Shaping a nanobody against an ABM domain protein

The surface we are looking at takes in a helical stretch, the turn that follows it and a neighbouring strand, with acidic side chains scattered around a small hydrophobic patch. It belongs to an ABM domain-containing protein from Chloroflexota, and the binder covering it is a nanobody of 124 residues.

Here is the target, which may be one domain of the full protein: MASMLVQHKVKDFAEWKKVYDSVADLRASNGELSDKLYRDANDPNRLTLIFKWDSLANAQKYANSPELKAAMEKAGVEGPPSIYFLNEV

Here is the starting nanobody: QVQLVESGGGLVQAGDSLRLACAASGIASSIRFQGWFRQAPGKEREYIARILRKGGKAYYADSVKGRYTISRDNAKNTAYLQMNSLKPEDTANYYCAARVRIEGGLLLTSDLYWGQGTQVTVSS

The predicted pose of the binder on its target:
């Protein structure tokens, strides 16, 4: 089991959330177990997501997938996301 | 709301098989997947397996691949974990988990629902 932290900006949160929810089954089939979503205190369109994944390998594979790239483009993600792979202590 | 009740734990010998069951009740049609985790004393909770409600595809952690099989009975909203060739290292408290989808935008996070756990002890 691995954790993944993702940060990026979005053009419009409501539109991003629709796309994010629409690919929830895709995330689950690729190894996502749970998520927590945060909005930056100073910029409500800067998001931080913390995921639990079934394995580090699957988290890395999904992070580099063309399916995720397409979903982020559709969702209005601006610029390259920051992605961190973490172990819980 | 989803409630999960595990059963089938117990004391067995190395090499034995055991079948765990996880009955889901409540809004079971909102389940995205059911899965199994385990926690040995002094260790973090370890992911074992999950089965998607849609399509029924199963996924396994490498630590149990080839020895464990997860399945689901859609009519009973029950997931099963068949554990074969059990080893003393498989001794743990086994937790059922479910991921749900809740309509209406009330959840900003999506965490797992957990059962209370069932103990599996494998003696050598």
């Amino acid at each position: 089991m691995a954790s993944m932290l993702v940060q990026h900006k979005v053009k419009d949160f409501a539109e991003w959330k629709k796309v994010y929810d629409s690919v929830a089954d895709l995330r689950a089939s690729n190894g996502e177990l749970s998520d927590k979503l945060y909005r930056d205190a100073n910029d409500p369109n800067r998001l931080t997501l913390i995921f639990k994944w079934d394995s580090l390998a699957n988290a890395q594979k999904y992070a580099n997938s063309p399916e995720l790239k397409a979903a982020m483009e559709k969702a209005g993600v601006e610029g390259p996301p920051s992605i961190y792979f973490l172990n819980e202590v | 709301q989803v409630q999960l009740v595990e059963s089938g734990g117990g004391l067995v010998q190395a090499g034995d098989s055991l079948r765990l069951a996880c009955a889901a009740s409540g809004i079971a049609s909102s389940i995205r997947f059911q899965g199994w985790f385990r926690q040995a004393p002094g260790k973090e909770r370890e992911y074992i397996a999950r089965i998607l409600r849609k399509g029924g595809k199963a996924y396994y952690a490498d630590s149990v691949k080839g020895r464990y099989t997860i399945s689901r009975d859609n009519a009973k909203n029950t997931a099963y974990l068949q554990m074969n060739s059990l080893k003393p290292e498989d001794t743990a408290n086994y937790y059922c988990a479910a991921r749900v989808r809740i309509e209406g935008g009330l959840l900003l996070t999506s965490d797992l629902y957990w059962g209370q756990g069932t103990q599996v002890t494998v003696s050598s």

Residues are numbered sequentially along each chain, not by an antibody scheme. Every structure here is computed, and the effect of each swap is inferred from the predicted interface rather than measured. Each step is made on the working design, meaning the best so far, and is compared with it. All swaps are in the binder.

We begin with Arg32 to Tyr in CDR1 and Arg99 to Ala in CDR3, and predicted affinity falls sharply. Arg32 rests on the target's Ala24 and Ala28 and forms a salt bridge with its Asp25. Arg99 pairs with the target's Glu32 and Asp35 and hydrogen bonds to the backbone of its Leu33. The variant cannot be placed reliably on the target. Lost charge pairing is a likely cause, though we cannot divide the blame between the swaps.

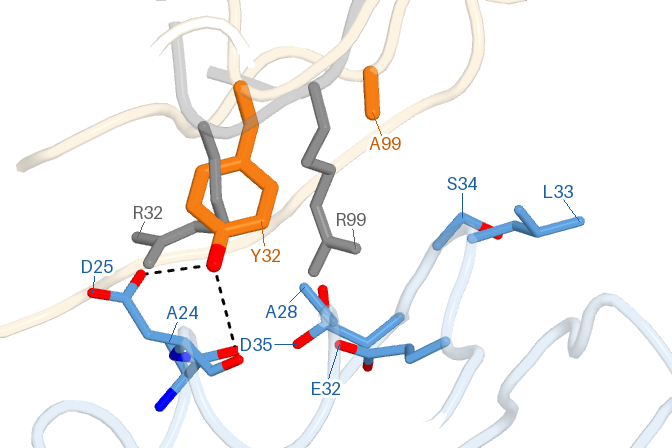
Arg32 to Tyr and Arg99 to Ala, with old side chains in gray, new ones in orange, and target residues including Asp25, Glu32 and Asp35 in blue. In every panel, a dashed line is a polar contact in that particular model; only those that persist from model to model count as bonds in the text.

Next come Lys54 to Tyr in CDR2 and Leu112 to Val in CDR3, which together are expected to hurt badly. Lys54 only brushes the target's Asp25, and Leu112 grazes its Leu33 and Ser34. Such light contacts do not explain why the variant has no dependable binding position.

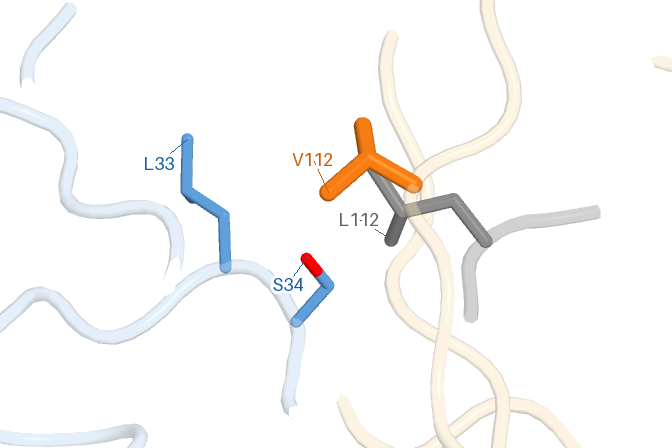
Leu112 to Val, beside the target's Leu33 and Ser34.

With Asp111 to Leu, in CDR3, predicted binding is much weaker. The aspartate skims the target's strand from Ser34 to Lys36, and with leucine there the docking becomes uncertain. A greasy side chain may be ill suited to these polar neighbours.

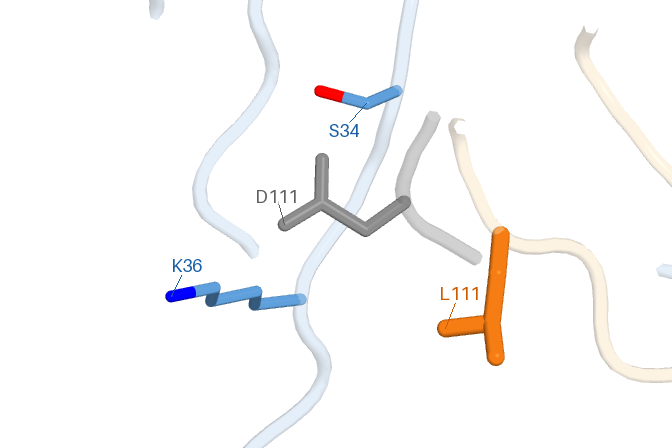
Asp111 to Leu, overlaid on the earlier pose, with the target's Ser34 and Lys36.

Asp111 to Thr is also predicted to be very harmful, and again no clear arrangement emerges. Threonine is small and polar, so greasiness cannot be the whole explanation. Both results suggest that the aspartate's charge or shape matters, perhaps to the conformation of the loop.

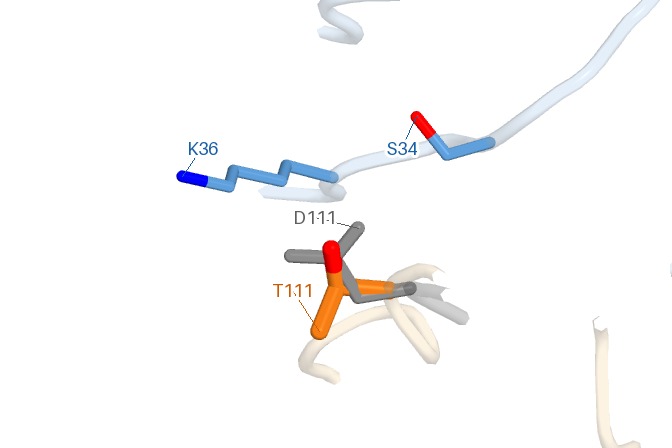
Asp111 to Thr, near the target's Ser34 and Lys36.

Now we take Arg50 to Tyr in CDR2, and predicted affinity drops steeply. The arginine hydrogen bonds to the backbone of the target's Ala28, lies against its Gly31 and forms a salt bridge with its Asp54. Tyrosine has no positive charge to offer that aspartate, which may be why the variant finds no settled position.

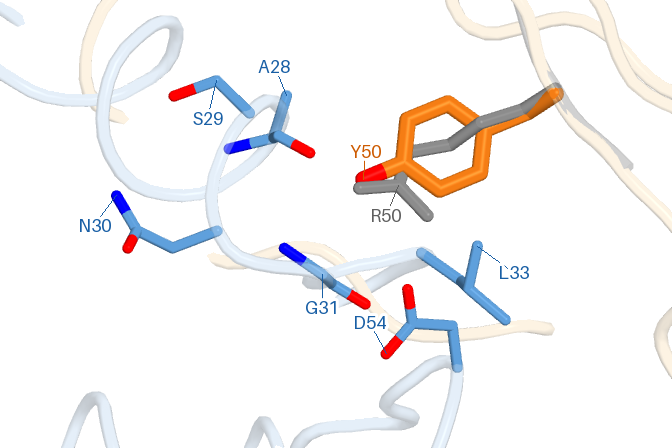
Arg50 to Tyr, overlaid on the earlier pose, with the target's Ala28, Gly31 and Asp54.

Arg50 to Glu, paired with Leu112 to Thr, is expected to do serious harm. The new complex is too uncertain to inspect, but in the old arrangement glutamate would face the target's Asp54, turning attraction into repulsion. The swap at Leu112, on the fringe of the target's strand, could contribute too.

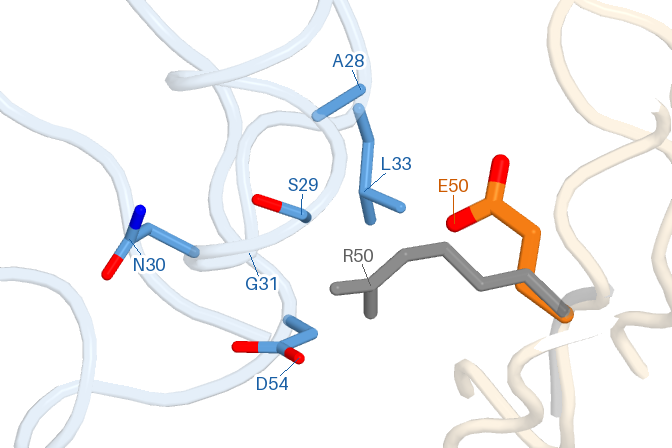
Arg50 to Glu, superimposed on the earlier pose, near the target's Ala28, Gly31 and Asp54.

For Arg99 to Asn, predicted binding is weaker. Asparagine is neutral and shorter, so it cannot reproduce the salt bridges to the target's Glu32 and Asp35, and its own contacts cannot be read with confidence. Arg99 does sit near a like charge, the target's Arg27, but its favorable contacts seem to outweigh that cost.

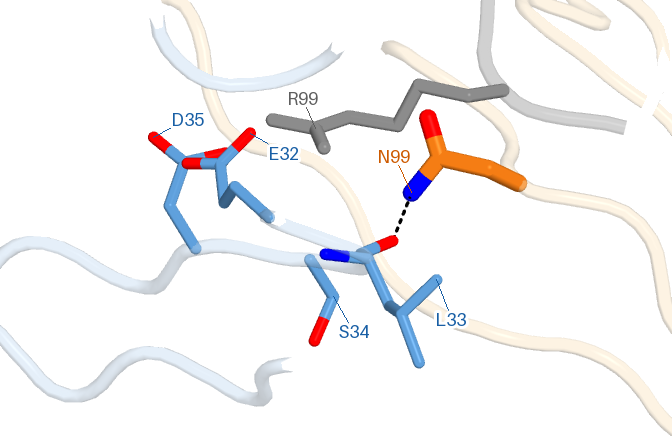
Arg99 to Asn, with the target's Glu32, Leu33, Ser34 and Asp35.

The next step combines Arg50 to Leu with Leu108 to Phe in CDR3, and predicted affinity falls a long way. Leu108 hardly reaches the target's Leu37, whereas leucine at position 50 can supply neither the arginine's salt bridge nor its hydrogen bond. That makes position 50 the likelier cause, and without a trustworthy structure we cannot judge the phenylalanine.

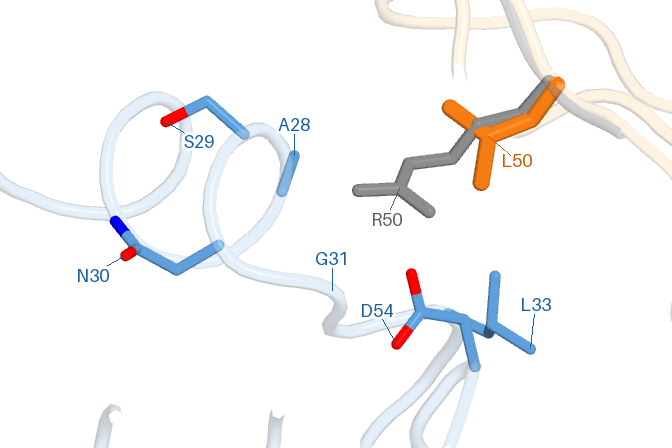
Arg50 to Leu, laid over the earlier pose, with the target's Ala28, Gly31 and Asp54.

Thr109 to Glu, in CDR3, is expected to help. Threonine sits against the target's Lys36, while glutamate only grazes it. Elsewhere, the binder's Arg101 loses its salt bridge to the target's Asp25, and the binder's Ser110 loses a backbone hydrogen bond to the target's Asp35. A negative charge near the lysine may be favorable, but the contacts do not explain the gain. Glu109 joins the working design.

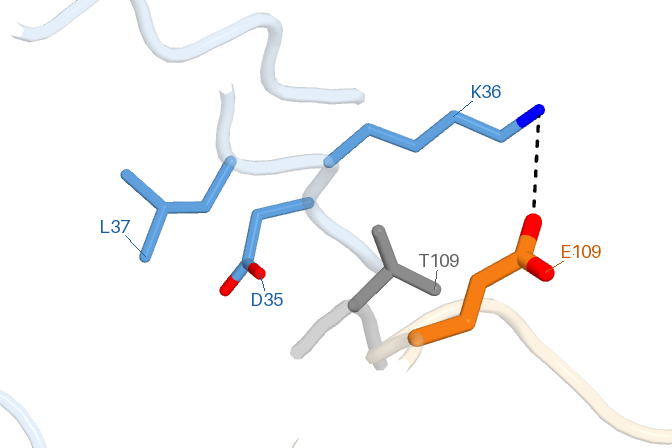
Thr109 to Glu, beside the target's Asp35, Lys36 and Leu37.

Leu52 to Lys, in CDR2, is predicted to be strongly harmful. The leucine lies against the target's Ser29 near the end of the helix, and the lysine variant has no convincing placement. Even on an acidic surface, a close-fitting spot may be a costly place for a charge with no partner.

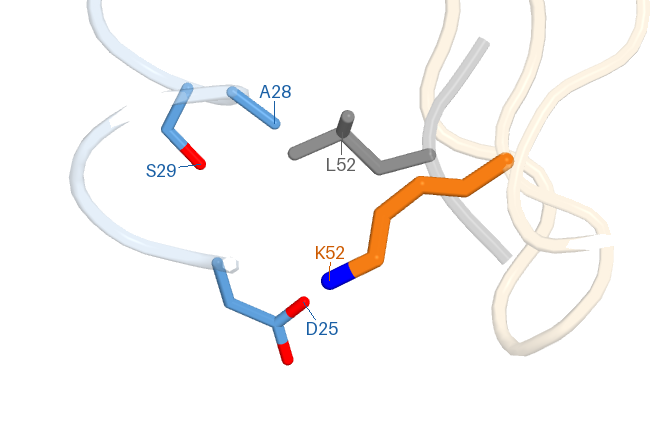
Leu52 to Lys, with the target's Asp25, Ala28 and Ser29.

When Arg50 to Trp comes with Leu107 to Asp in CDR3, predicted binding is far weaker. Leu107 has only glancing contact with the target's Lys17, and the variant's own contacts are unresolved. The swaps cannot be separated, but every variant lacking Arg50 has fared poorly, which fits a need for its pairing with the target's Asp54.

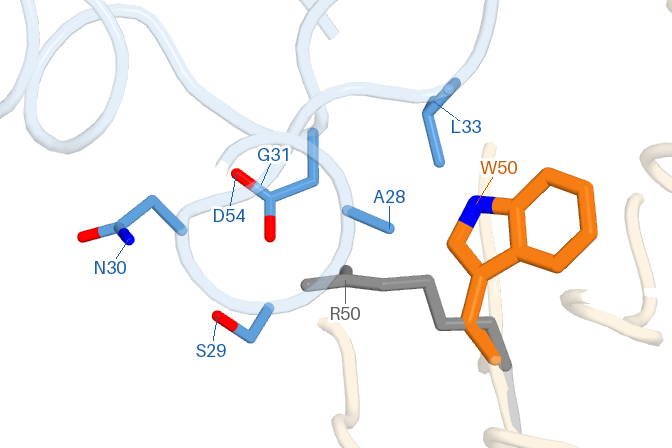
Arg50 to Trp, overlaid on the earlier pose, near the target's Ala28, Gly31 and Asp54.

Gly104 to Thr, in CDR3, leaves predicted affinity about where it was. Neither residue keeps any lasting contact with the target, which probably explains the indifference. The working design retains glycine.

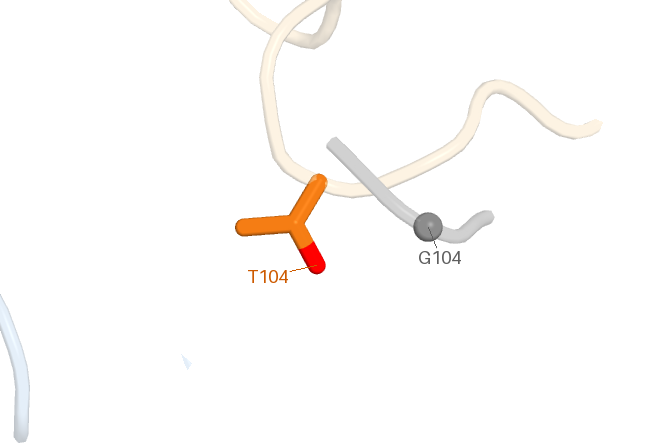
Gly104 to Thr, with the old binder laid over the new pose and no target residue near enough to draw.

Tyr59 to Arg, in CDR2, is expected to hurt. Tyrosine rests on the target's Ser29 and hydrogen bonds to its backbone. Arginine bonds to the backbones of the target's Ser29 and Asn30 and forms a salt bridge with its Asp54. However, the binder's Arg50 loses its own bridge to that aspartate and its contact with the target's Gly31, while gaining a backbone bond to Ser29. The binder's Phe37 also leaves the target's Leu33. The new arginine seems to compete with a residue that was already well placed.

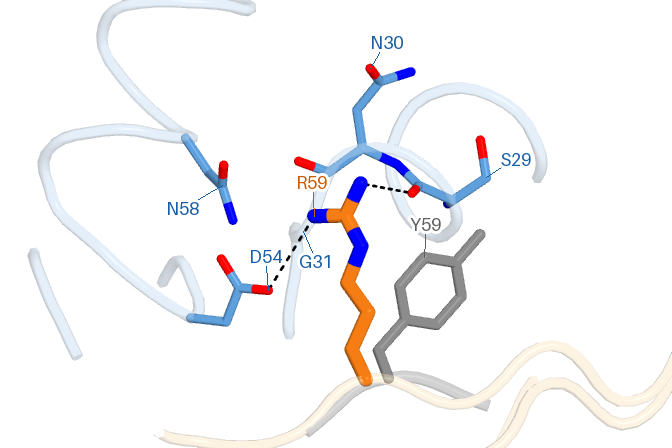
Tyr59 to Arg, with the target's Ser29, Asn30 and Asp54.

With Phe33 to His, in CDR1, predicted affinity falls heavily. The phenylalanine covers the hydrophobic patch formed by the target's Ala28 and Leu33. Histidine keeps a ring, but a smaller and more polar one, which may be why no reliable complex emerges.

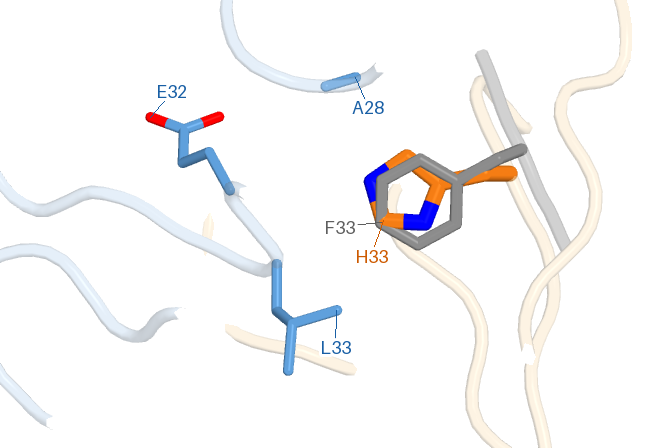
Phe33 to His, beside the target's Ala28, Glu32 and Leu33.

Lys54 to Ser is predicted to be harmful. Lysine just reaches the target's Asp25, whereas serine makes no consistent contact. The binder's Leu108 does settle onto the target's Leu37, but this apparently fails to offset the loss of a long, positive side chain near an acid.

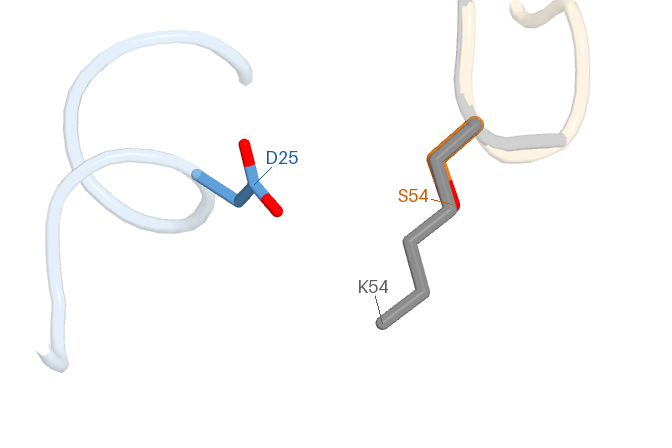
Lys54 to Ser, with the target's Asp25.

Phe33 to Ile and Arg99 to Lys together make predicted binding much weaker. Each swap preserves the general chemistry, yet the binding position becomes unclear. Isoleucine lacks a flat ring to lay over the target's Ala28 and Leu33, and lysine may not span its Glu32 and Asp35 as arginine does. Either change, or both, could be responsible.

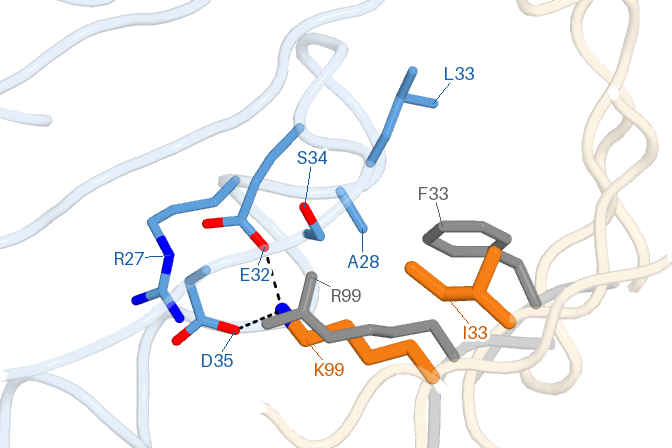
Arg99 to Lys and Phe33 to Ile, with the target's Ala28, Glu32, Leu33 and Asp35.

Phe33 to Asn is expected to hurt greatly. A small polar amide is a poor cover for the target's Ala28 and Leu33, and this variant also lacks a dependable placement. The histidine, isoleucine and asparagine results are all consistent with a preference for a large, nonpolar ring.

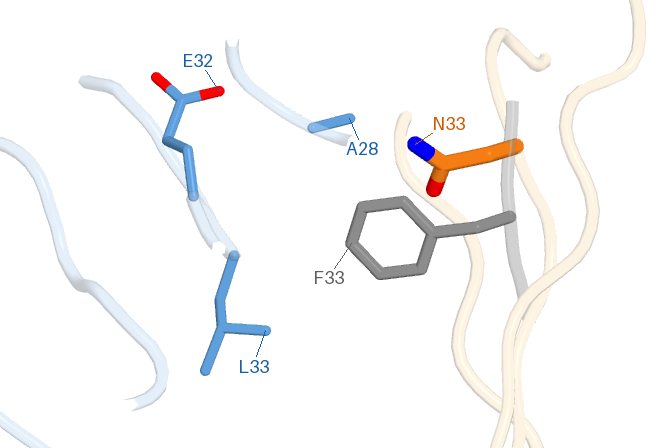
Phe33 to Asn, near the target's Ala28, Glu32 and Leu33.

With Arg53 to Thr in CDR2 and Leu108 to Tyr in CDR3, predicted affinity rises sharply. Position 53 has no regular contact before or after. Leu108 has none in the working design either, but tyrosine lies against the target's Lys17 and Leu37, where a ring can suit both the leucine and the lysine's hydrocarbon stem.

Other contacts shift too. The binder's Lys54 and Arg101 gain salt bridges to the target's Asp25, its Ile102 meets the target's Asp21, and its Arg99 is no longer close to the target's Arg27. The tyrosine is a tempting explanation, but Thr53 could act indirectly, and neither is tested alone. Both swaps enter the working design.

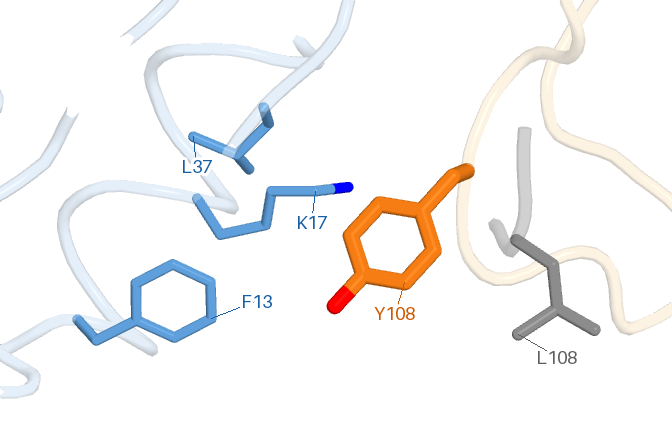
Leu108 to Tyr, with the old binder laid over the new pose, beside the target's Phe13, Lys17 and Leu37.

Arg32 to Ile, along with Leu106 to Tyr in CDR3, is predicted to be very harmful. Isoleucine touches the target's Asp25, but gives up the salt bridge and the packing against its Ala24 and Ala28. Position 106 goes from no stable contact to a faint one with the target's Lys17. The binder's Ile102 leaves the target's Asp21, its Asp111 loses a hydrogen bond to the target's Ser34, and its Arg99 is again near the target's Arg27. Losing Arg32 is a plausible cause, although that loss is never tested in isolation.

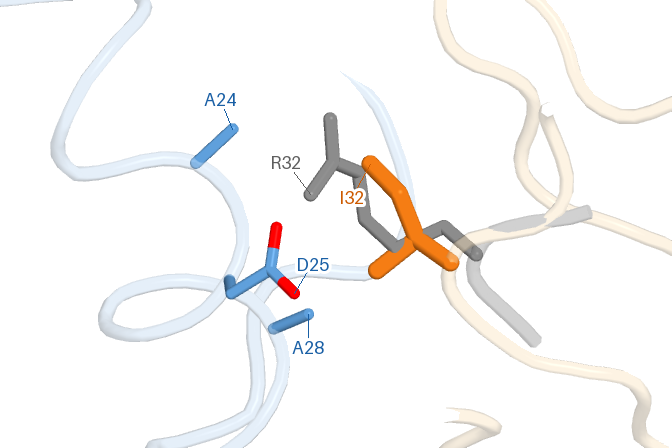
Arg32 to Ile, with the target's Ala24, Asp25 and Ala28.

The best design overall therefore carries Arg53 to Thr, Leu108 to Tyr and Thr109 to Glu. Its predicted binding is far stronger than that of the start, though confidence in its modelled interface is only moderate.

Its sequence is: QVQLVESGGGLVQAGDSLRLACAASGIASSIRFQGWFRQAPGKEREYIARILTKGGKAYYADSVKGRYTISRDNAKNTAYLQMNSLKPEDTANYYCAARVRIEGGLLYESDLYWGQGTQVTVSS

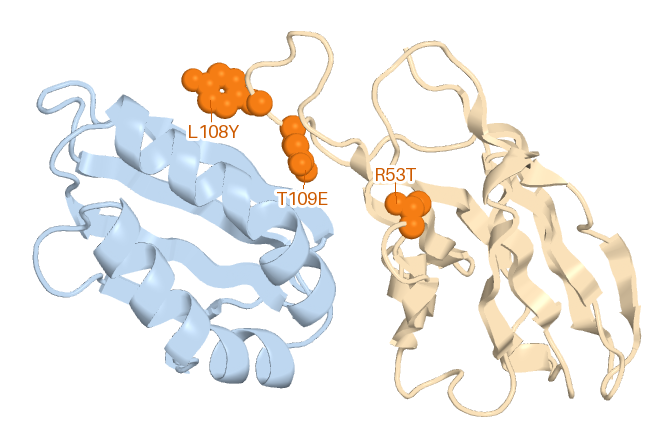
The whole final complex, with the target in pale blue, the binder in pale orange and the side chains that differ from the start as orange spheres.

So what does this target want from a binder? The predictions favor long, positive side chains placed at its acids: binder Arg50 at target Asp54, binder Arg99 at target Glu32 and Asp35, and binder Arg32, Lys54 and Arg101 around target Asp25. They favor aromatic cover for the target's Leu33, from the binder's Phe33 with framework residues Phe37 and Tyr47 alongside, and they favor keeping the binder's Leu52 and Tyr59 against the target's Ser29. In CDR3 they prefer aspartate at 111, glutamate at 109 and tyrosine at 108, the last tested only together with threonine at 53 in CDR2.

The predictions argue against replacing the interface arginines, shrinking Phe33 or making it polar, and adding positive charge where it displaces packing or competes for an acid that already has a partner. They also suggest caution at lightly touching positions such as the binder's Asp111, where a faint contact does not mean that a residue is free to change.